Student: Which surface of the addiction module toxin RelE does this 93-residue minibinder cover?

Target: MAYKINYKKSVTKDLNKIDKKQCKRLLNKIEKELSLFPEKGKELVGNFKGLFSYRSGDYRVIYSILADNNILILRVVHRKEVYK

Starting binder: SKDRKEVRKILKQILKTVRELIKVVEKDPKEGKKLKQKLLKLAKKLDKKMGEAGIISENATILRTMIEFMVAHEISTRAAAQDLEKQAKAALN

Structure prediction before any mutation:
């Protein structure tokens, strides 16, 4: 029973910063793994129930699980600090 | 750099506002809501400035996401506000 994956508008900007090959791999993992195993990620912070983090290579995907078998992807971020 | 200083200034404003929220969030719903809206505005300003400057920070991104989540779900516990404080401190390191 697969969850429907929804992406918050801001995620488009997050994904545009990622190399296209890595972006395709990341999206594929989200659509494949999180849709089937929505609790594969870990709760991001204990007092923010329903806010999860999933690690894929150098990237962290932050998401929430919504009613009616829906997942909302909130952010995609590189796991390491990068400054100009 | 100037851009890093501005990002840190916004993060310090967020930390200050979170500390105010911790004091009132369970005792004064009106003031708590006002402070959460202020946090949301600061989080948007932070994201815009980081995007313009090309600055990537996992801790700052997590902080913004937590603030947005708190507002969206009307989270009003002191423990959650304390977690915001910890995250703001992490983003400043």
């Amino acid at each position: 029973m697969a969850y429907k994956i929804n992406y918050k508008k801001s995620v488009t900007k997050d994904l545009n910063k990622i190399d296209k090959k890595q972006c395709k791999r990341l999206l594929n993992k989200i659509e494949k793994e999180l849709s089937l195993f929505p609790e594969k990620g870990k709760e991001l912070v204990g007092n923010f129930k329903g806010l999860f983090s999933y690690r894929s290579g150098d990237y962290r995907v932050i998401y929430s699980i919504l009613a009616d078998n829906n997942i909302l992807i909130l952010r995609v971020v590189h796991r390491k600090e990068v400054y100009k | 750099s100037k851009d890093r200083k501005e990002v840190r200034k916004i993060l310090k404003q967020i930390l200050k506002t979170v500390r105010e929220l911790i004091k009132v969030v369970e005792k004064d719903p009106k003031e708590g809501k006002k402070l959460k809206q202020k946090l949301l505005k600061l989080a948007k300003k932070l994201d815009k400035k980081m995007g313009e400057a090309g600055i990537i920070s996992e801790n700052a991104t997590i902080l913004r996401t937590m603030i947005e989540f708190m507002v969206a779900h009307e989270i009003s516990t002191r423990a959650a506000a304390q977690d915001l404080e910890k995250q703001a401190k992490a983003a400043l390191n």

Tutor: Its third helix lies across RelE's strands, around R60, L74 and R75. That helix and the fourth meet the target loop containing F48, while the binder loop before the third helix follows RelE's tail, E81 to Y83. All structures and outcomes here are computed, so experiments might tell a different story. Each round is compared with the baseline, the best design so far.

Student: Would I regret ordering F to W at position 69?

Tutor: No, predicted binding improves, and this becomes the baseline. On the third helix, binder F69 touches RelE's F48, G50 and L51. Tryptophan keeps those contacts, reaches S64 and L74, and hydrogen-bonds to the K49 backbone. Its larger ring and NH donor probably both suit this site.

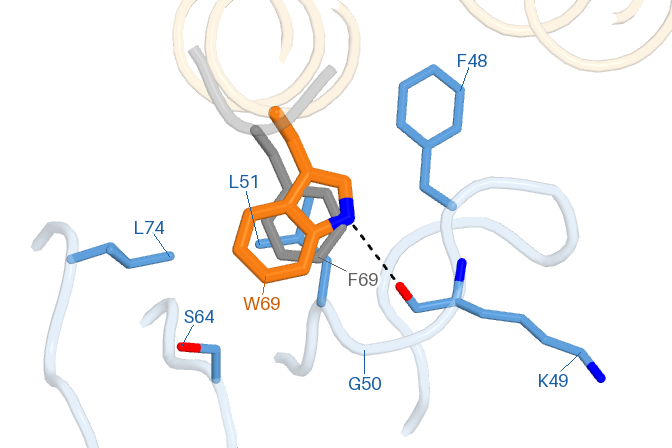
F to W at position 69, with the old side chain gray, the new one orange, and target F48, K49, G50, L51, S64 and L74 blue. Each close-up shows one of several predicted models, with close polar atoms joined by dashes; the description keeps to bonds found in a majority of the models.

Student: Should I anticipate weaker binding from A to L at position 80?

Tutor: Yes, far weaker binding is expected. Binder A80, on the fourth helix, sits against target F48. With leucine, the binder cannot be placed reliably, which suggests there is room only for something small.

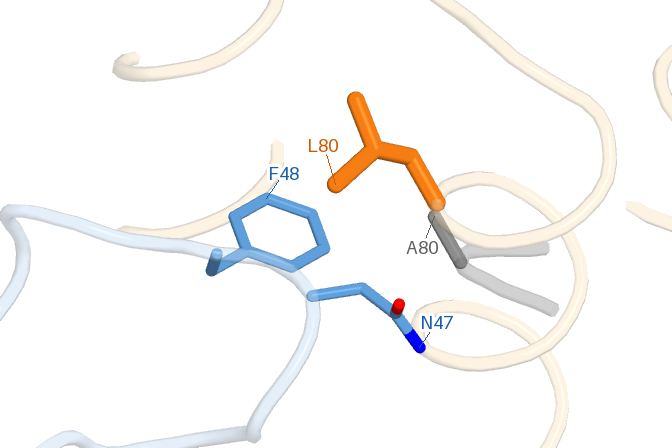
A to L at position 80, beside target N47 and F48.

Student: After M to F at position 70, how well does it bind?

Tutor: About as well as before, by prediction, so the baseline keeps methionine. Either side chain leans on target F48 from the third helix, and the ring brings no apparent advantage.

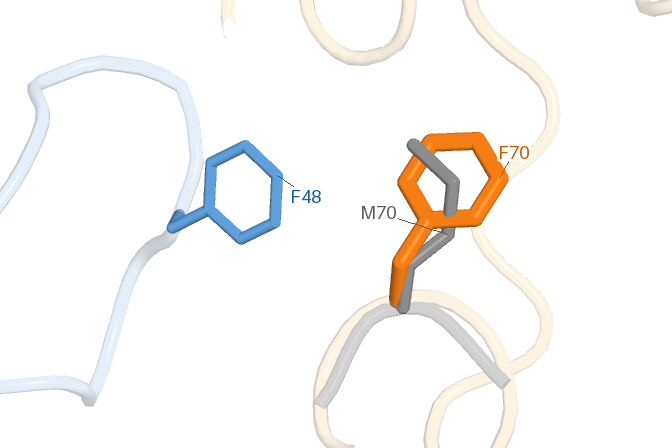
M to F at position 70, beside target F48.

Student: Which way does affinity shift with R to E at position 4 plus T to L at position 65?

Tutor: Sharply downward, in the prediction. Binder R4, on the first helix, touches target Y83, and T65, on the third, meets target L51 and I62. The variant has no dependable bound arrangement. Leucine may crowd the interface, but its effect cannot be separated from the charge reversal.

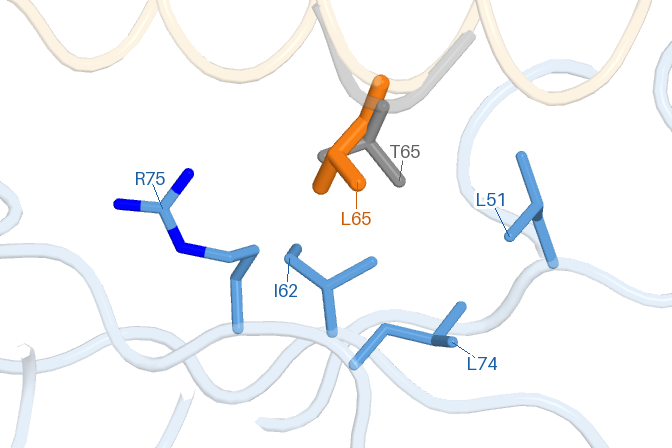
T to L at position 65, with target L51, I62, L74 and R75.

Student: Does A to Q at position 79 leave affinity intact?

Tutor: No, predicted affinity drops. Binder A79, on the fourth helix, only grazes target N47. Glutamine makes fuller contact, but binder W69 loses its hydrogen bond to target K49, so the local gain may disturb the fit nearby.

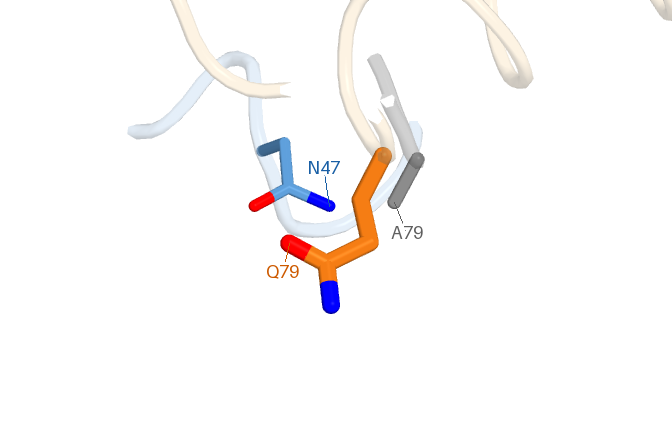
A to Q at position 79, beside target N47.

Student: Would I regret G to D at position 51 together with I to L at position 75?

Tutor: No, computed binding improves, and both mutations join the baseline. Binder G51, on the second helix, has no lasting contact, whereas aspartate forms salt bridges with target K13 and K17. Loop position 75 touches target F48 either way, and binder R4 gains a hydrogen bond to target Y83. Charge pairing is a plausible cause, though neither mutation is tested alone.

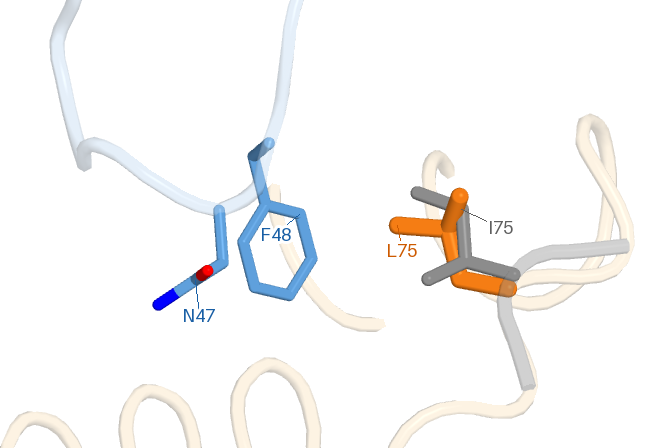
I to L at position 75, beside target N47 and F48.

Student: Would one anticipate weaker binding from D to F at position 47 with A to E at position 79?

Tutor: Yes, weaker binding is predicted. Binder D47, on the second helix, forms a salt bridge with target R75, while phenylalanine finds no steady partner. Glutamate at 79 only brushes target N47, as alanine does, and binder R4 loses its hydrogen bond. The missing salt bridge may matter, but either mutation could contribute.

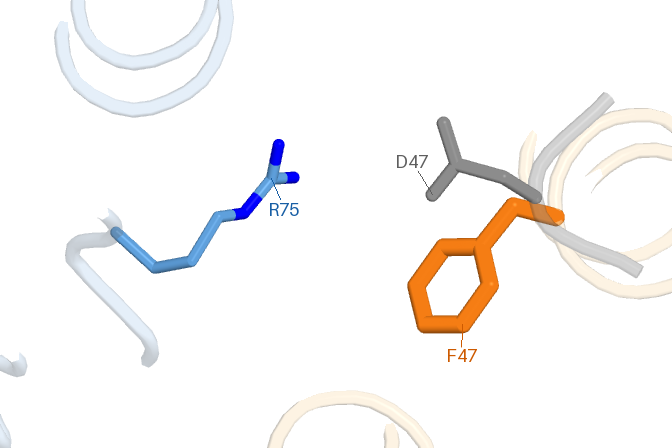
D to F at position 47, beside target R75.

Student: How well does it bind after W to Q at position 69?

Tutor: Much less well, by prediction. Glutamine merely skims target F48, L51, S64 and L74, and the bond to K49 disappears. Binder E58 and T65 lose contact with target R79 and L51, respectively, and R4 loses its hydrogen bond. A flexible polar chain seems unable to replace the broad ring.

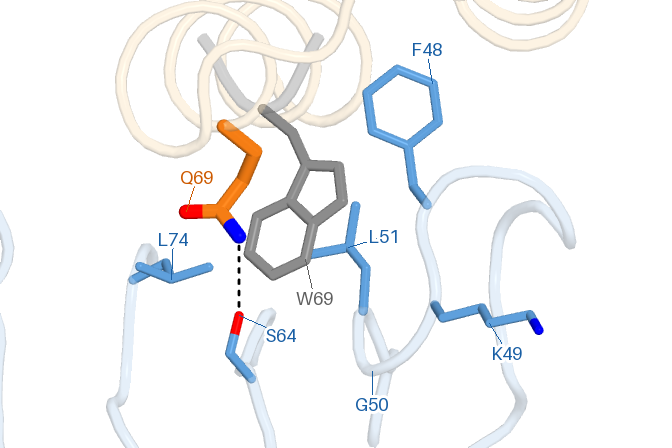
W to Q at position 69, with target F48, K49, L51, S64 and L74.

Student: Predict the direction for D to W at position 51 plus T to W at position 61.

Tutor: Downward; modelled affinity falls steeply. Binder D51 pairs with target K13 and K17, and T61, on the third helix, rests against target R75 and V77. No trustworthy complex emerges for the variant. Lost charge pairing, added bulk or both could be responsible.

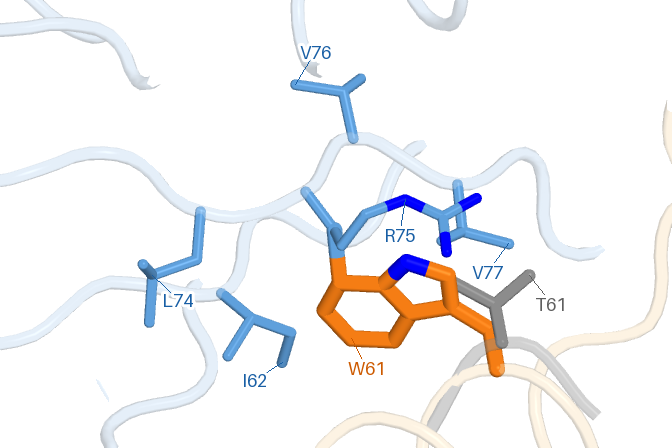
T to W at position 61, with target I62, L74, R75, V76 and V77.

Student: Is affinity intact after W to N at position 69?

Tutor: No, it is predicted to drop greatly. Asparagine still touches target F48 and L51, but loses G50, S64, L74 and the K49 bond. Binder S57 also loses its hydrogen bond to target E81. Like glutamine, asparagine is probably too small and polar here.

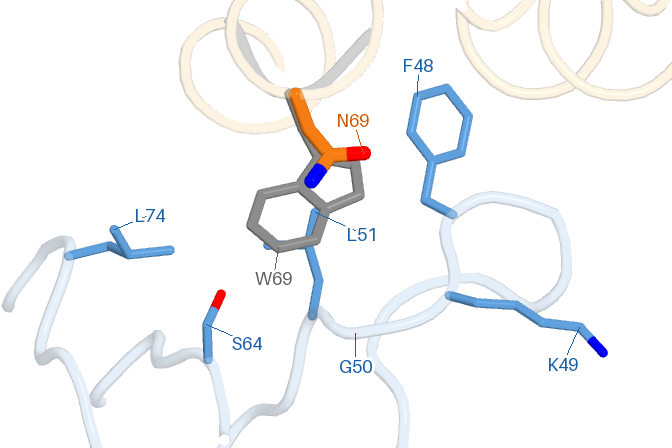
W to N at position 69, with target F48, K49, G50, L51, S64 and L74.

Student: Is T to F at position 65 something I'd regret ordering?

Tutor: Probably; predicted binding gets far worse. Binder T65 lies against target L51, and phenylalanine leaves the binder without a convincing placement. Together with the earlier leucine variant, this suggests tight space.

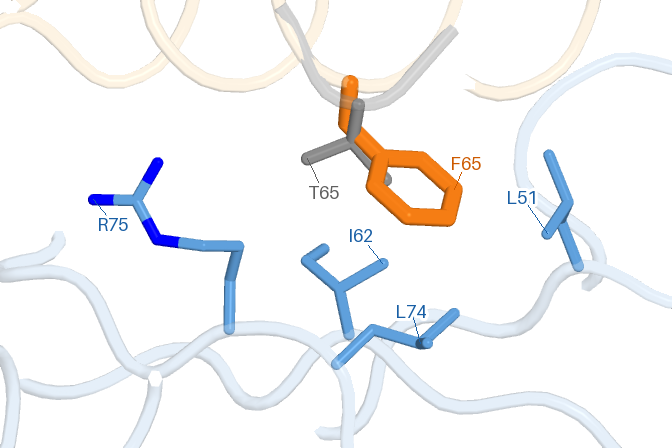
T to F at position 65, with target L51, I62, L74 and R75.

Student: Should I expect weaker binding from I to L at position 62 with D to E at position 83?

Tutor: Yes, weaker binding is expected. On the third helix, binder residue 62 trades target L44 and R60 for RelE's own I62. On the fourth, glutamate keeps aspartate's hydrogen bonds to target N47 and contact with F48, but loses V45. Neighboring contacts rearrange, and binder W69 loses its backbone bond. Even conservative mutations seem to shift the fit, though their shares are unknown.

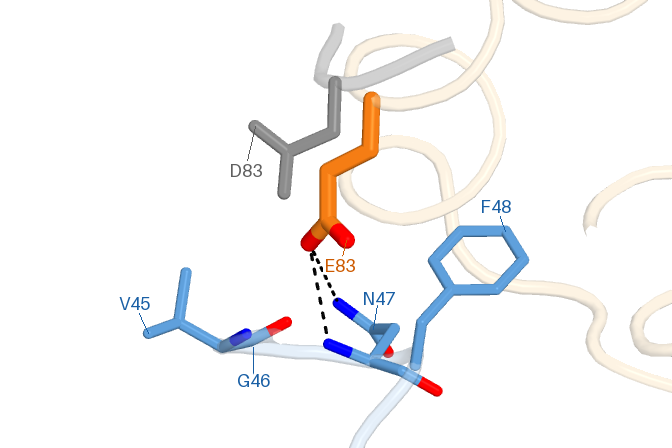
D to E at position 83, with target V45, G46, N47 and F48.

Student: After W to Y at position 69, how well does it bind?

Tutor: Less well, by prediction. Tyrosine retains target F48, G50, L51 and the K49 bond but misses S64 and L74. Binder T65 also loses target L51, and R4 its hydrogen bond. The penalty is milder than with glutamine or asparagine, suggesting that an aromatic ring helps and tryptophan's reach helps further.

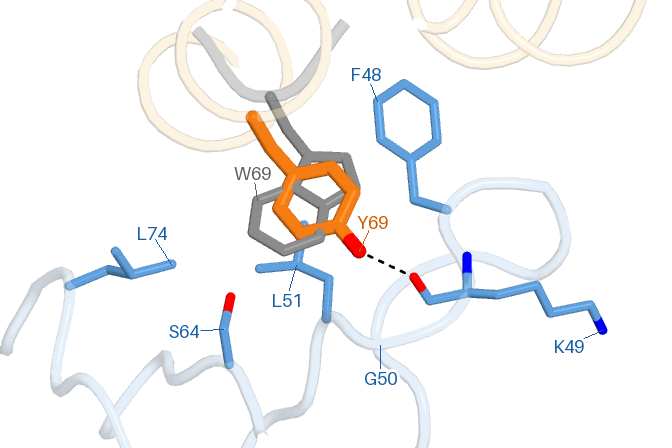
W to Y at position 69, with target F48, K49, G50, L51, S64 and L74.

Student: Which way does R to I at position 64 move affinity?

Tutor: Upward; predicted affinity rises, and the baseline takes isoleucine. Both side chains, on the third helix, hardly reach target R75, so the contacts don't explain the gain. Removing a positive charge near that arginine may ease repulsion.

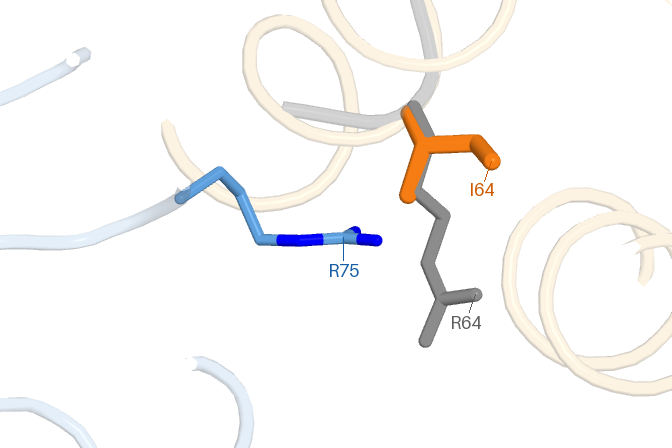
R to I at position 64, beside target R75.

Student: Do R to K at position 4 and I to Y at position 56 leave affinity intact?

Tutor: No, computed affinity drops. Lysine loses arginine's contact with target Y83. In the binder loop, I56 touches target V82 and shares a backbone hydrogen bond with it, whereas tyrosine meets target K17 instead. Both mutations appear to loosen the hold on RelE's tail.

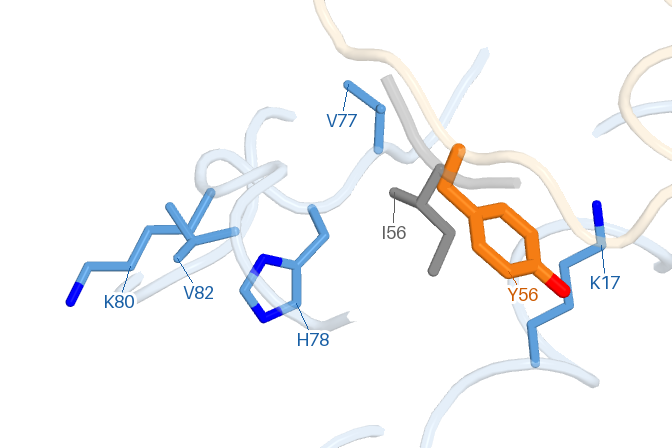
I to Y at position 56, with target K17, V77, H78, K80 and V82.

Student: Would I regret M to F at position 66?

Tutor: Probably; modelled binding is far worse. Binder M66, on the third helix, touches target V45 and F48. Phenylalanine adds L44 and L51, but binder I62 loses target L44 and R60. The rigid ring may displace its neighbor where flexible methionine fits in.

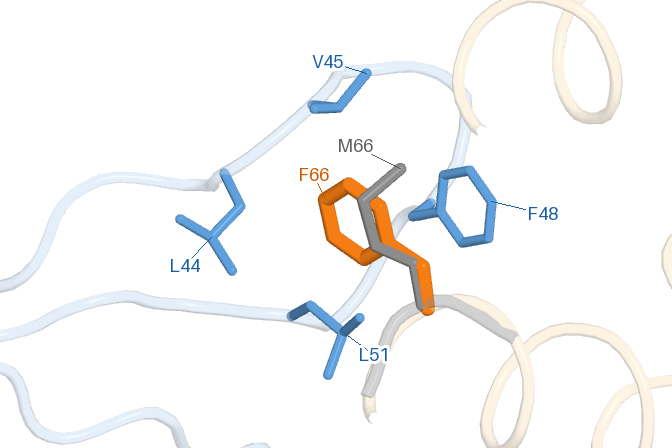
M to F at position 66, with target L44, V45, F48 and L51.

Student: Would one anticipate weaker binding from T to W at position 61 alone?

Tutor: Yes, much weaker binding is predicted, even with binder D51 retained. Both side chains touch target R75 and V77, so the contacts offer no explanation. Tryptophan may be too bulky to sit comfortably against the strand.

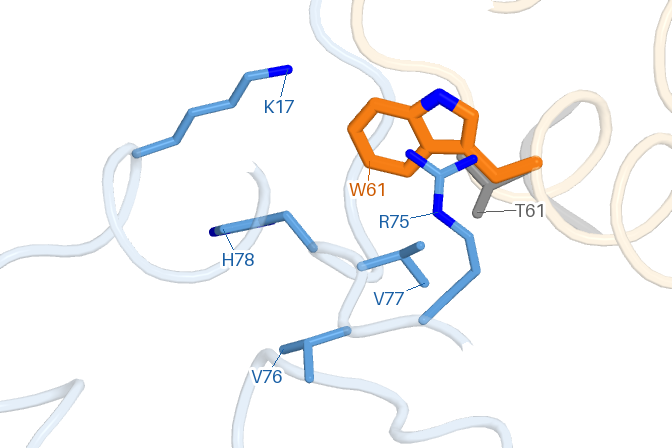
T to W at position 61, with target K17, R75, V76, V77 and H78.

Student: How well does it bind after I to L at position 56 and E to L at position 68?

Tutor: It is expected to bind less well. Leucine at 56 preserves the contact and backbone bond with target V82. Binder E68, on the third helix, forms a salt bridge with target K8, while leucine there has no steady partner. That loss is the likelier cause, though it isn't isolated.

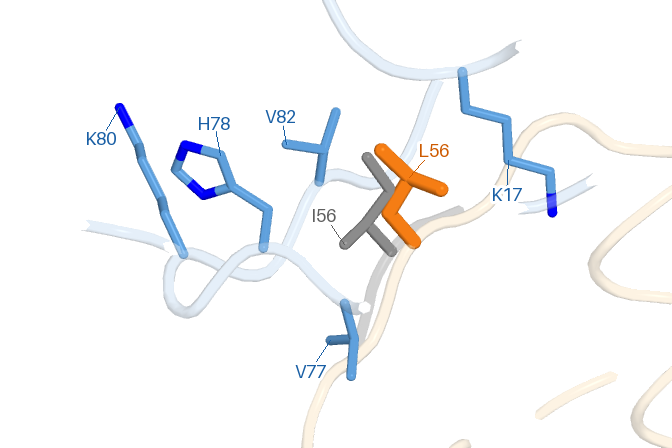
I to L at position 56, with target K17, V77, H78, K80 and V82.

Student: Which design is best overall?

Tutor: The one carrying G to D at position 51, R to I at position 64, F to W at position 69 and I to L at position 75. Its predicted binding is far better than the starting binder's, and its interface is modelled with confidence.

Final binder: SKDRKEVRKILKQILKTVRELIKVVEKDPKEGKKLKQKLLKLAKKLDKKMDEAGIISENATILITMIEWMVAHELSTRAAAQDLEKQAKAALN

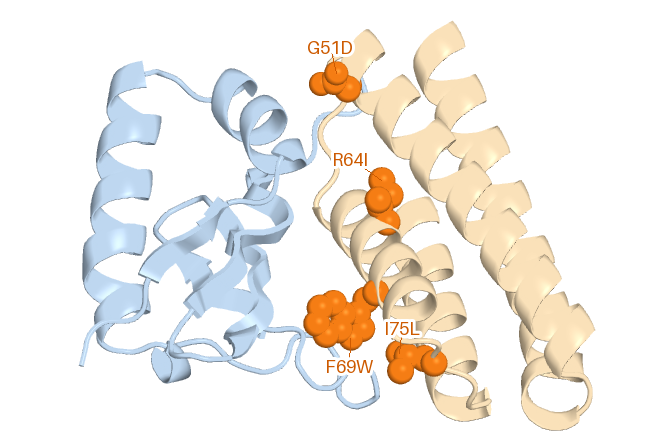
The final complex, with the target pale blue, the binder pale orange and side chains that differ from the start as orange spheres.

Student: So what does RelE want from a binder?

Tutor: The predictions favor tryptophan at binder position 69, spanning target F48 to L74 and bonding to the K49 backbone. Around target F48 they favor a hydrophobic shell of binder M66, M70, L75, A80 and L84, with phenylalanine tolerated at 70 and D83 hydrogen-bonding to target N47.

They also favor acids facing RelE's basic residues: binder D47, D51, E58 and E68 pair with target R75, K17, R60 and K8, respectively, although no single mutation isolates those pairs. Near target R75, isoleucine is preferred to arginine at binder position 64. Binder R4, I55 and I56 hold the target's tail.

They argue against smaller replacements at 69, removing those acids, and bulky side chains at 61, 65, 66 or 80, where threonine, threonine, methionine and alanine fare better than every alternative tried.